The target was a tetratricopeptide repeat protein from Chromatiaceae.

Target sequence: MPPAVAALAKRAEQQRQSGDAGGAAATLERALRIQPQEAYLWNRLARVRLEQGMSESASKLATRSNTLTGDQPALKRNNWEIIATARRQAGDLQGALEAERKAGGG

Starting nanobody, numbered sequentially along the chain: QVQLQESGGGLVQPGGSLRLSCAASGSISDILQLGWYRQAPGKQREPVAISLLYAGDVYAEPVKGRFTISRDNAQNKVYLQMNSLKPEDTAVYYCWLQNRFSLSNSWGQGTQVTVSS

Predicted structure:
């Protein structure tokens, strides 16, 4: 990850932890314009969308991150945890169960 | 690290009722998602009833209208009222919650519910 992109990812995480979900999303979108193939950036944006209550968006972004992860099992598990959380929030318990299996199955 | 302990399971006839309780070792007042899962013999563990802190409760289709989840935030307890029990409700019932920040899961040890004629 280029240093400029890594700095944006770090800033977005600080914004998320301070409760500034809107700022975090904007910062991650800037990072994604520079490096759209970075699975970690899609994962972090999905996490921010989950905090914003945007369950469908969070699930789609975590799924996109999974298409880019390659051999990153911990990131894949975290993406499936985000998907499961989003699906429970949307009332889709069967879909949440499927995501839970994939998060636990690694 | 919240610890969960279930109680209230047992043997009951079809059509009967049971009330499950889950005691949490810490505050549940700001836990976004918590509730009950079950695992029937030879099946995978599945969600039954989930309490959403800022939204309505969510139920699996086979239990809608028969089961009711509730929270007592003051006493850090979660309940599952199970009415009109059927043999297919036979399972180990697990209390569950998700950590708000890490999204990690906490599970109870489980309580057996057996519905038999």
């Amino acid at each position: 990850m280029p240093p400029a992109v890594a700095a944006l990812a770090k800033r977005a995480e600080q914004q998320r932890q301070s409760g500034d979900a809107g700022g975090a999303a904007a910062t991650l979108e800037r990072a994604l314009r520079i490096q759209p193939q970075e699975a970690y950036l899609w994962n972090r944006l999905a996490r921010v969308r989950l905090e914003q209550g945007m369950s469908e968006s969070a699930s789609k972004l975590a799924t996109r991150s999974n298409t880019l992860t390659g051999d990153q099992p911990a990131l894949k598990r975290n993406n499936w945890e985000i998907i499961a959380t989003a699906r429970r929030q949307a009332g889709d318990l069967q879909g949440a169960l499927e995501a839970e299996r994939k998060a636990g199955g690694g | 690290q919240v610890q969960l302990q279930e109680s209230g399971g047992g043997l009951v006839q079809p059509g009967g009722s049971l009330r499950l309780s889950c005691a949490a070792s810490g505050s549940i007042s700001d836990i976004l998602q918590l509730g009950w899962y079950r695992q029937a013999p030879g099946k995978q563990r599945e969600p039954v009833a989930i309490s959403l802190l800022y939204a309505g409760d969510v139920y699996a289709e086979p239990v809608k209208g028969r089961f009711t989840i509730s929270r007592d935030n003051a006493q850090n307890k979660v309940y599952l009222q199970m009415n009109s029990l059927k043999p297919e409700d036979t399972a180990v019932y697990y209390c569950w919650l998700q950590n708000r920040f890490s999204l990690s899961n906490s599970w109870g040890q489980g309580t057996q519910v057996t519905v038999s004629s």

The structures and the effects on binding described here were all predicted computationally, and none was measured.

## Round 1: Q33T

As a result of Q33T, predicted affinity decreased sharply. In the starting design, which served as the first baseline, Q33 of CDR1 formed hydrogen bonds with the backbone of target T85 and with target R88. The shorter threonine only grazed target Q89, presumably because its hydroxyl could not reach those partners. New packing between binder I50 and target L93 did not compensate.

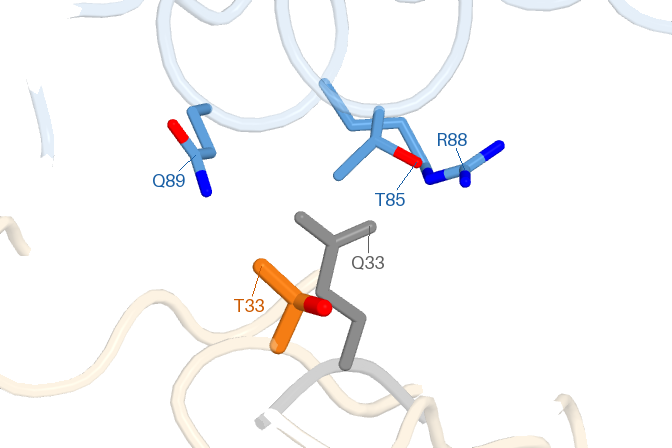
Q33T is shown with target T85, R88 and Q89, with the old side chain in gray, the new one in orange and the target's residues in blue. Only one of the repeated predictions is pictured each time, with dashes for its possible hydrogen bonds; the text follows the consensus of the predictions, so the two can differ.

## Round 2: V58Y

Were V58Y adopted, the prediction indicated, the target would be held far more weakly. V58 in CDR2 rested against target G91 and L93, a small nonpolar patch. The tyrosine variant could not be placed on the target with confidence, so its contacts were unknown. A large aromatic ring may have been too bulky for a space that accommodated valine.

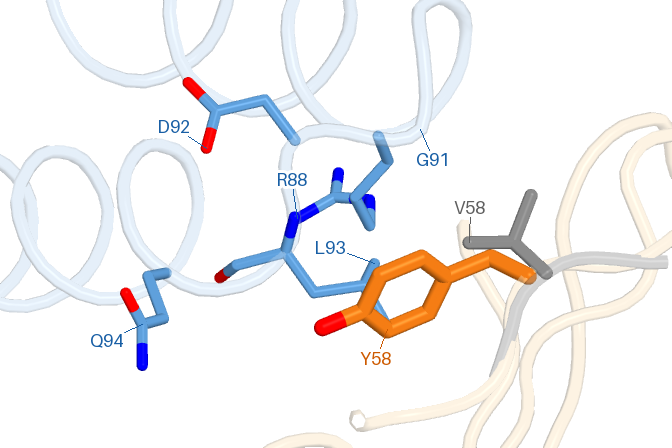
V58Y is shown with the variant laid onto the baseline pose, near target R88, G91, D92, L93 and Q94.

## Round 3: L103D

With L103D, the binder was expected to bind about as avidly as before. L103 in CDR3 packed against target R47 and I82. Aspartate exchanged this packing for a salt bridge with target R44, but also lay close to the like charge of target E13. The gain and the costs may have roughly cancelled, and the baseline kept its leucine.

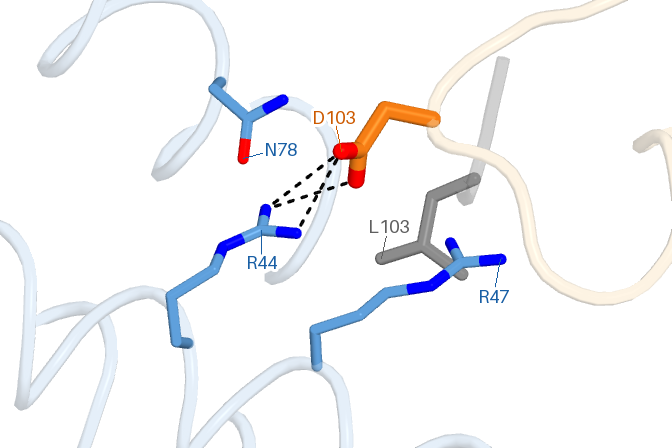
L103D is shown with the old binder laid onto the new pose, near target R44, R47 and N78.

## Round 4: Q33S

The sequence containing Q33S was predicted to bind the target more loosely. Serine lost the hydrogen bonds of glutamine to target T85 and R88, retaining only a faint contact with R88. Elsewhere, binder L52 packed against R88, and binder Q98 and N105 formed hydrogen bonds with target E81. These gains may have made the loss milder than with threonine, but the change was still set aside.

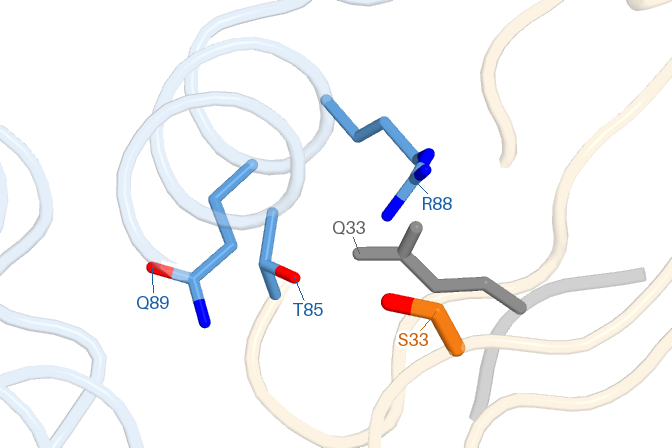
Q33S is shown beside target T85, R88 and Q89.

## Round 5: L52E

In short, L52E was likely to make binding much worse. L52 in CDR2 lay against target Q89, and the glutamate variant yielded no reliable model of the complex. One possible explanation was that a carboxylate, which is costly to remove from water, was poorly suited to lying against this uncharged side chain.

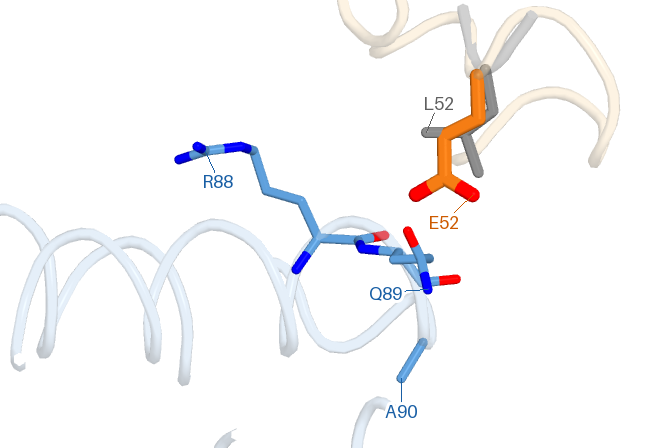
L52E is shown with the variant laid onto the baseline pose, near target R88, Q89 and A90.

## Round 6: Q33E

Computed affinity fell steeply as a result of Q33E, and no dependable binding arrangement emerged. Glutamate has nearly the shape of glutamine and might have paired with target R88, but it cannot donate a hydrogen bond to a backbone carbonyl. If binder Q33 acted as the donor to target T85, this would explain why length alone was insufficient.

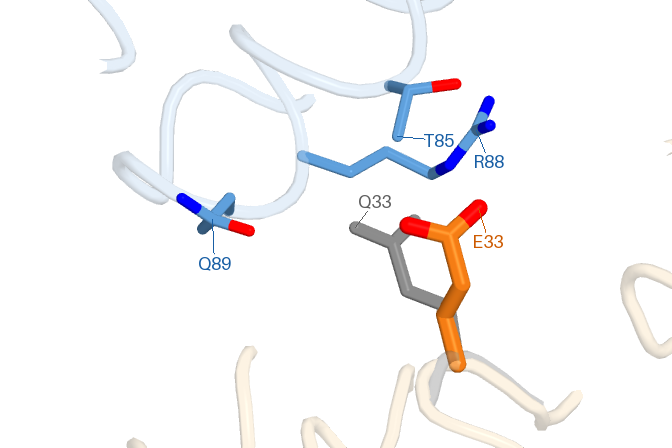
Q33E is shown with the variant laid onto the baseline pose, near target T85, R88 and Q89.

## Round 7: L52T

If L52T were adopted, the target was expected to be held more tightly. Where leucine had packed against target Q89, threonine made only slight contact, and binder A55 now packed against Q89 instead. A smaller, uncharged residue may have let CDR2 settle more favorably, so the benefit appeared to be indirect. The L52T design became the baseline.

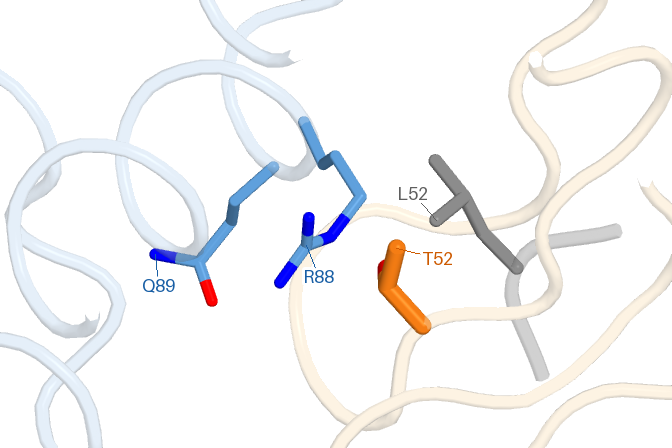
L52T is shown beside target R88 and Q89.

## Round 8: Q33D

With Q33D, the modelled binder bound the target far less avidly. In the new baseline, binder Q33 packed against target T85 as well as hydrogen bonding to its backbone and to target R88. Aspartate merely brushed T85 and Q89. Binder T52 gained packing on Q89, and binder Q98 and N105 bonded to target E81, without making up the loss. Taken together, the replacements at position 33 suggested that both the reach and the amide of glutamine mattered.

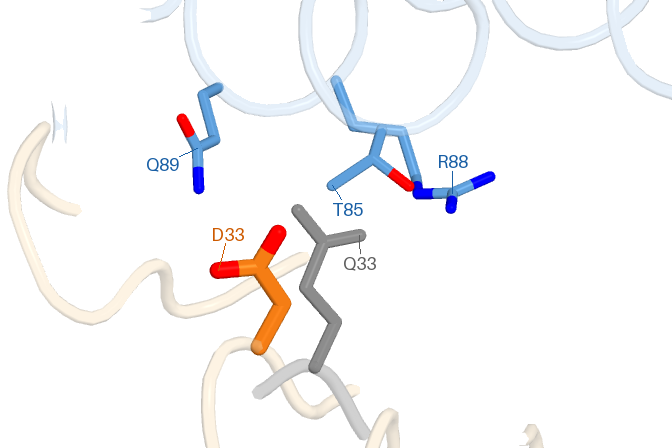
Q33D is shown beside target T85, R88 and Q89.

## Round 9: L103K

The sequence containing L103K bound much more loosely in the prediction. Binder L103 had packed against target R47, E81 and I82, whereas lysine found no lasting partner. The binder also shifted on the target, and its V58 lost contact with target L93. A positive charge may have been unwelcome near target R44 and R47, where aspartate had been tolerated in round 3.

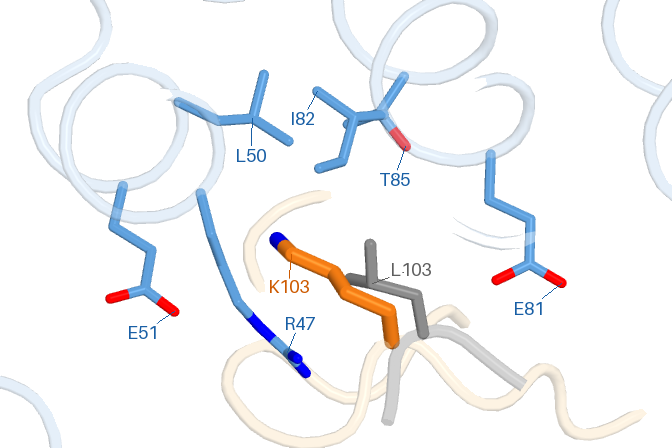
L103K is shown beside target R47, L50, E51, E81, I82 and T85.

## Round 10: Y54V

Put briefly, Y54V was likely to improve binding. Y54 in CDR2 packed against target E51 and G53 and formed a hydrogen bond with the E51 backbone. Valine gave up that bond but kept the packing and extended it to target Q89, while binder framework residue Y37 gained a hydrogen bond to target R88. A compact nonpolar side chain appeared to fit this site better than the ring. Y54V joined L52T in the baseline.

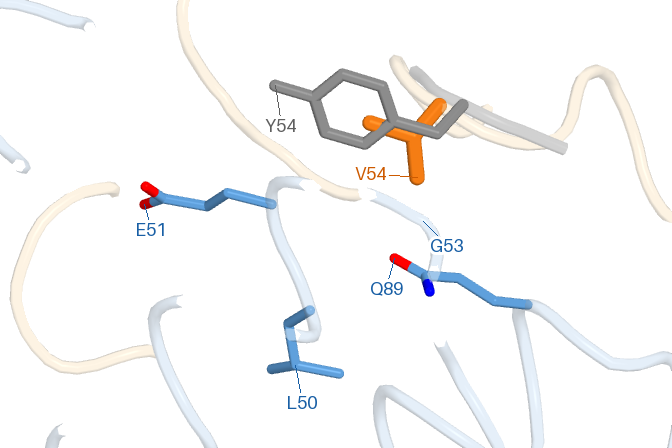
Y54V is shown beside target L50, E51, G53 and Q89.

## Round 11: V54T

As a result of V54T, modelled affinity decreased. Threonine resembles valine in shape, with a hydroxyl in place of a methyl group. It kept contact with target G53, but lost the packing on target E51 and replaced that on Q89 with a hydrogen bond. Binder L103 also gained contact with target E81. As in the comparison with tyrosine, nonpolar fit seemed worth more here than a hydrogen bond, and valine was retained.

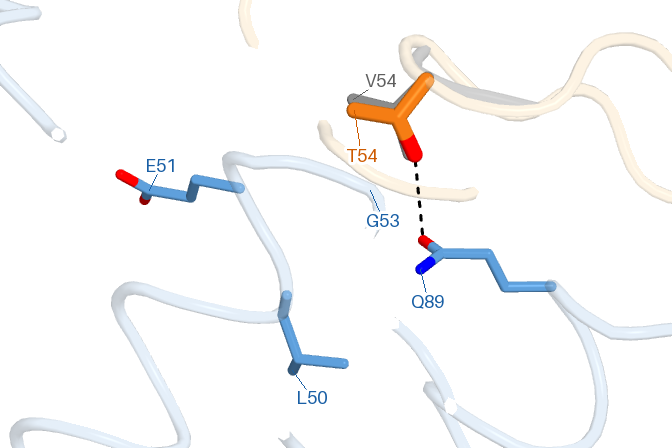
V54T is shown beside target L50, E51, G53 and Q89.

## Round 12: I50K

Had I50K been adopted, the predicted hold on the target would have been far weaker. I50 in CDR2 packed against target R88, which was also engaged by binder Q33, Y37 and W96. The lysine variant had no convincing position on the target. Replacing a hydrophobic neighbor of this arginine with another positive charge plausibly introduced repulsion at the heart of the interface.

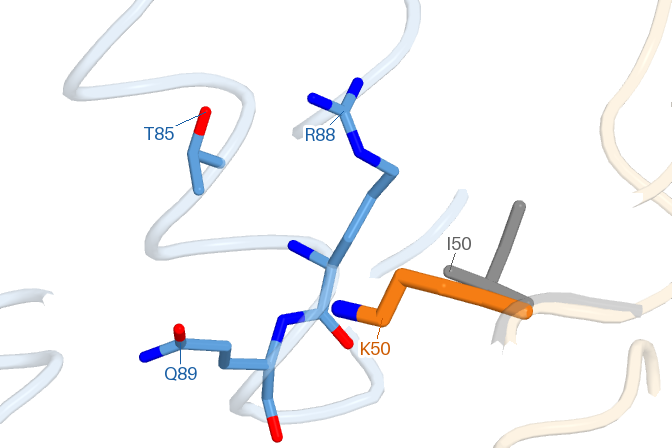
I50K is shown with the variant laid onto the baseline pose, near target T85, R88 and Q89.

## Round 13: F101Y

With F101Y, the binder was predicted to bind much as before. F101 in CDR3 formed a hydrogen bond to target R47 through its own backbone, and tyrosine did the same. The added hydroxyl found no partner on the target, which was consistent with the neutral result. Phenylalanine stayed in the baseline.

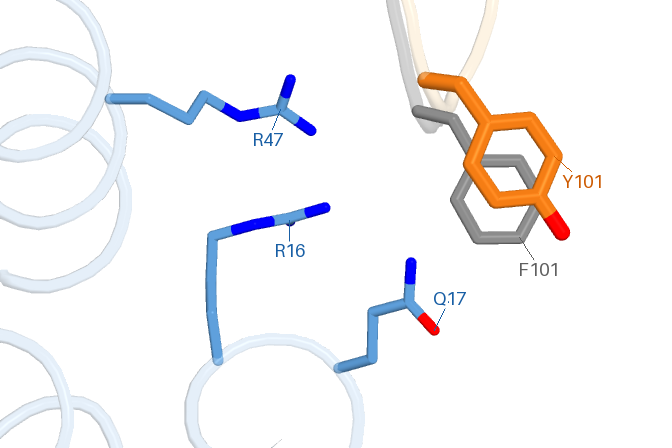
F101Y is shown beside target R16, Q17 and R47.

## Round 14: L32V

The sequence containing L32V was computed to bind the target more loosely. L32 in CDR1 made a hydrophobic contact with target L50, which the shorter valine did not sustain. Binder V54 also lost its packing on target G53, and the backbone of binder S102 lost a hydrogen bond to target N78, although binder V58 gained contact with target G91. The reach of leucine may therefore have helped to seat the neighboring loops.

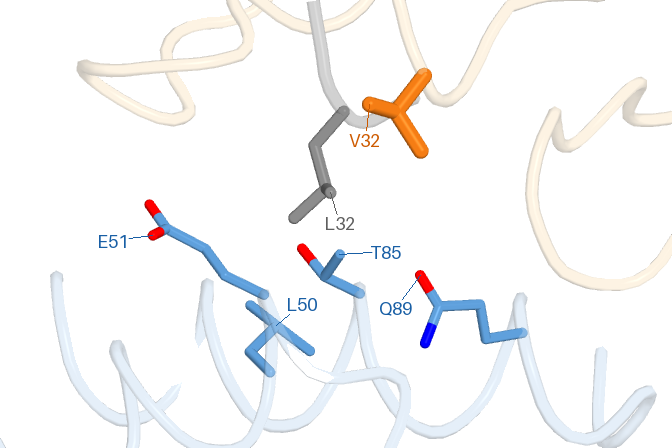
L32V is shown beside target L50, E51, T85 and Q89.

## Round 15: R100L

For R100L, the likely outcome was much worse binding. R100 in CDR3 contacted target R47 through a hydrogen bond from the binder's backbone, which leucine could in principle also have made. The variant nevertheless produced no trustworthy complex. The contacts did not explain this result, although the arginine may have supported the conformation of the loop.

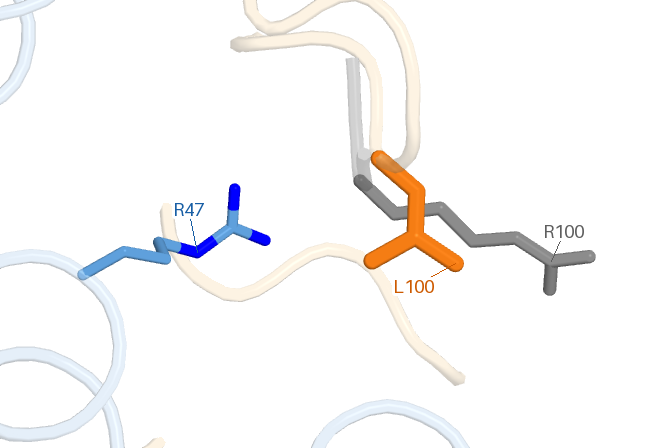
R100L is shown with the variant laid onto the baseline pose, near target R47.

## Round 16: L103D

As a result of L103D, now made in the baseline carrying L52T and Y54V, predicted affinity dropped sharply. Leucine again packed against target R47 and I82, but this time the aspartate variant could not be positioned reliably. The contacts did not reveal why the outcome differed from round 3. The earlier salt bridge with target R44 may have required an arrangement that the altered CDR2 no longer favored.

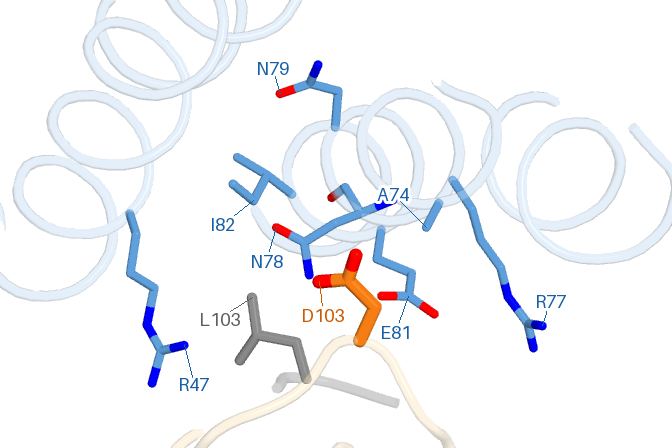
L103D is shown with the variant laid onto the baseline pose, near target R47, A74, R77, N78, N79, E81 and I82.

## Round 17: V58I

Were V58I adopted, the target was expected to be held about equally tightly. Isoleucine packed against target L93 just as valine had. The site thus seemed to accept a slightly larger aliphatic residue without rewarding it, in contrast to the tyrosine of round 2. The baseline kept valine.

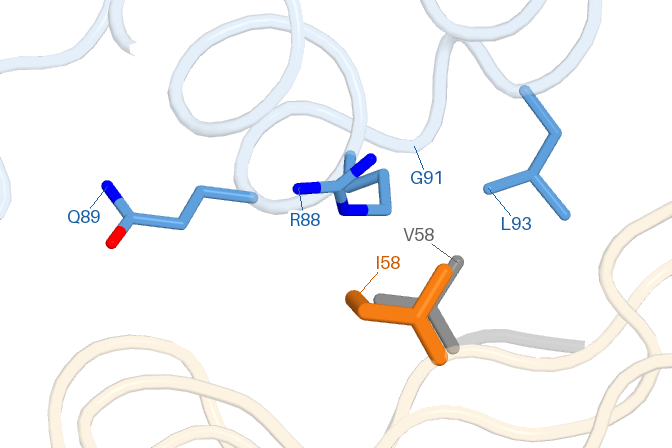
V58I is shown beside target R88, Q89, G91 and L93.

## The final design

The best design carried L52T and Y54V, both in CDR2. Its interface was modelled with confidence, and its predicted binding was far better than that of the starting nanobody.

Final sequence: QVQLQESGGGLVQPGGSLRLSCAASGSISDILQLGWYRQAPGKQREPVAISTLVAGDVYAEPVKGRFTISRDNAQNKVYLQMNSLKPEDTAVYYCWLQNRFSLSNSWGQGTQVTVSS

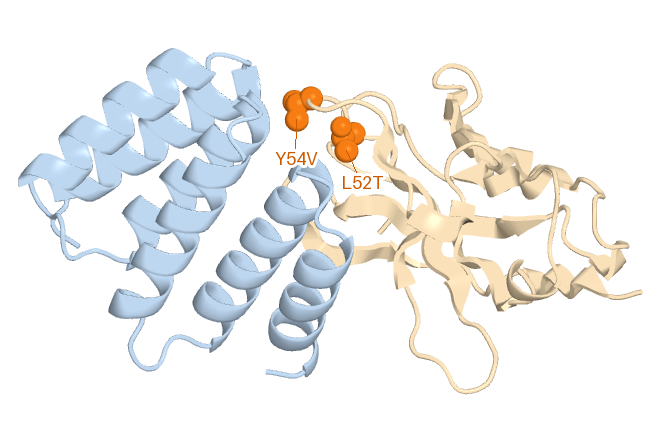
The whole final complex is shown with the target in pale blue, the binder in pale orange and the side chains that differ from the start as orange spheres.

The predictions favored a binder organized around target T85 and R88. Binder position 33 called for glutamine, whose long, neutral amide side chain reached both, while I50, Y37 and W96 surrounded the arginine and Q98 bonded to T85. In CDR3, the backbones of R100, F101 and S102 engaged target R47 and N78. From the framework, Y37 and Q44 bonded to target E100 and R101, respectively, and P47 packed against target L93 and L97. These framework positions, like W96, Q98 and S102, were never varied, so their preferences remained untested.

Elsewhere, the predictions favored mostly aliphatic side chains of suitable size: leucine at binder position 32 against target L50, leucine at 103 against R47 and I82, valine at 54 against E51, G53 and Q89, and valine or isoleucine at 58 against L93. A small, neutral threonine was preferred at 52, and either phenylalanine or tyrosine served at 101. They disfavored shorter or acidic residues at 33, valine at 32, tyrosine at 54 or 58, threonine at 54 and leucine at 100. Above all, they argued against placing a charge where the binder packed on the target, as at 50, 52 and 103, since even the aspartate tolerated in the starting design was unfavorable once CDR2 had changed.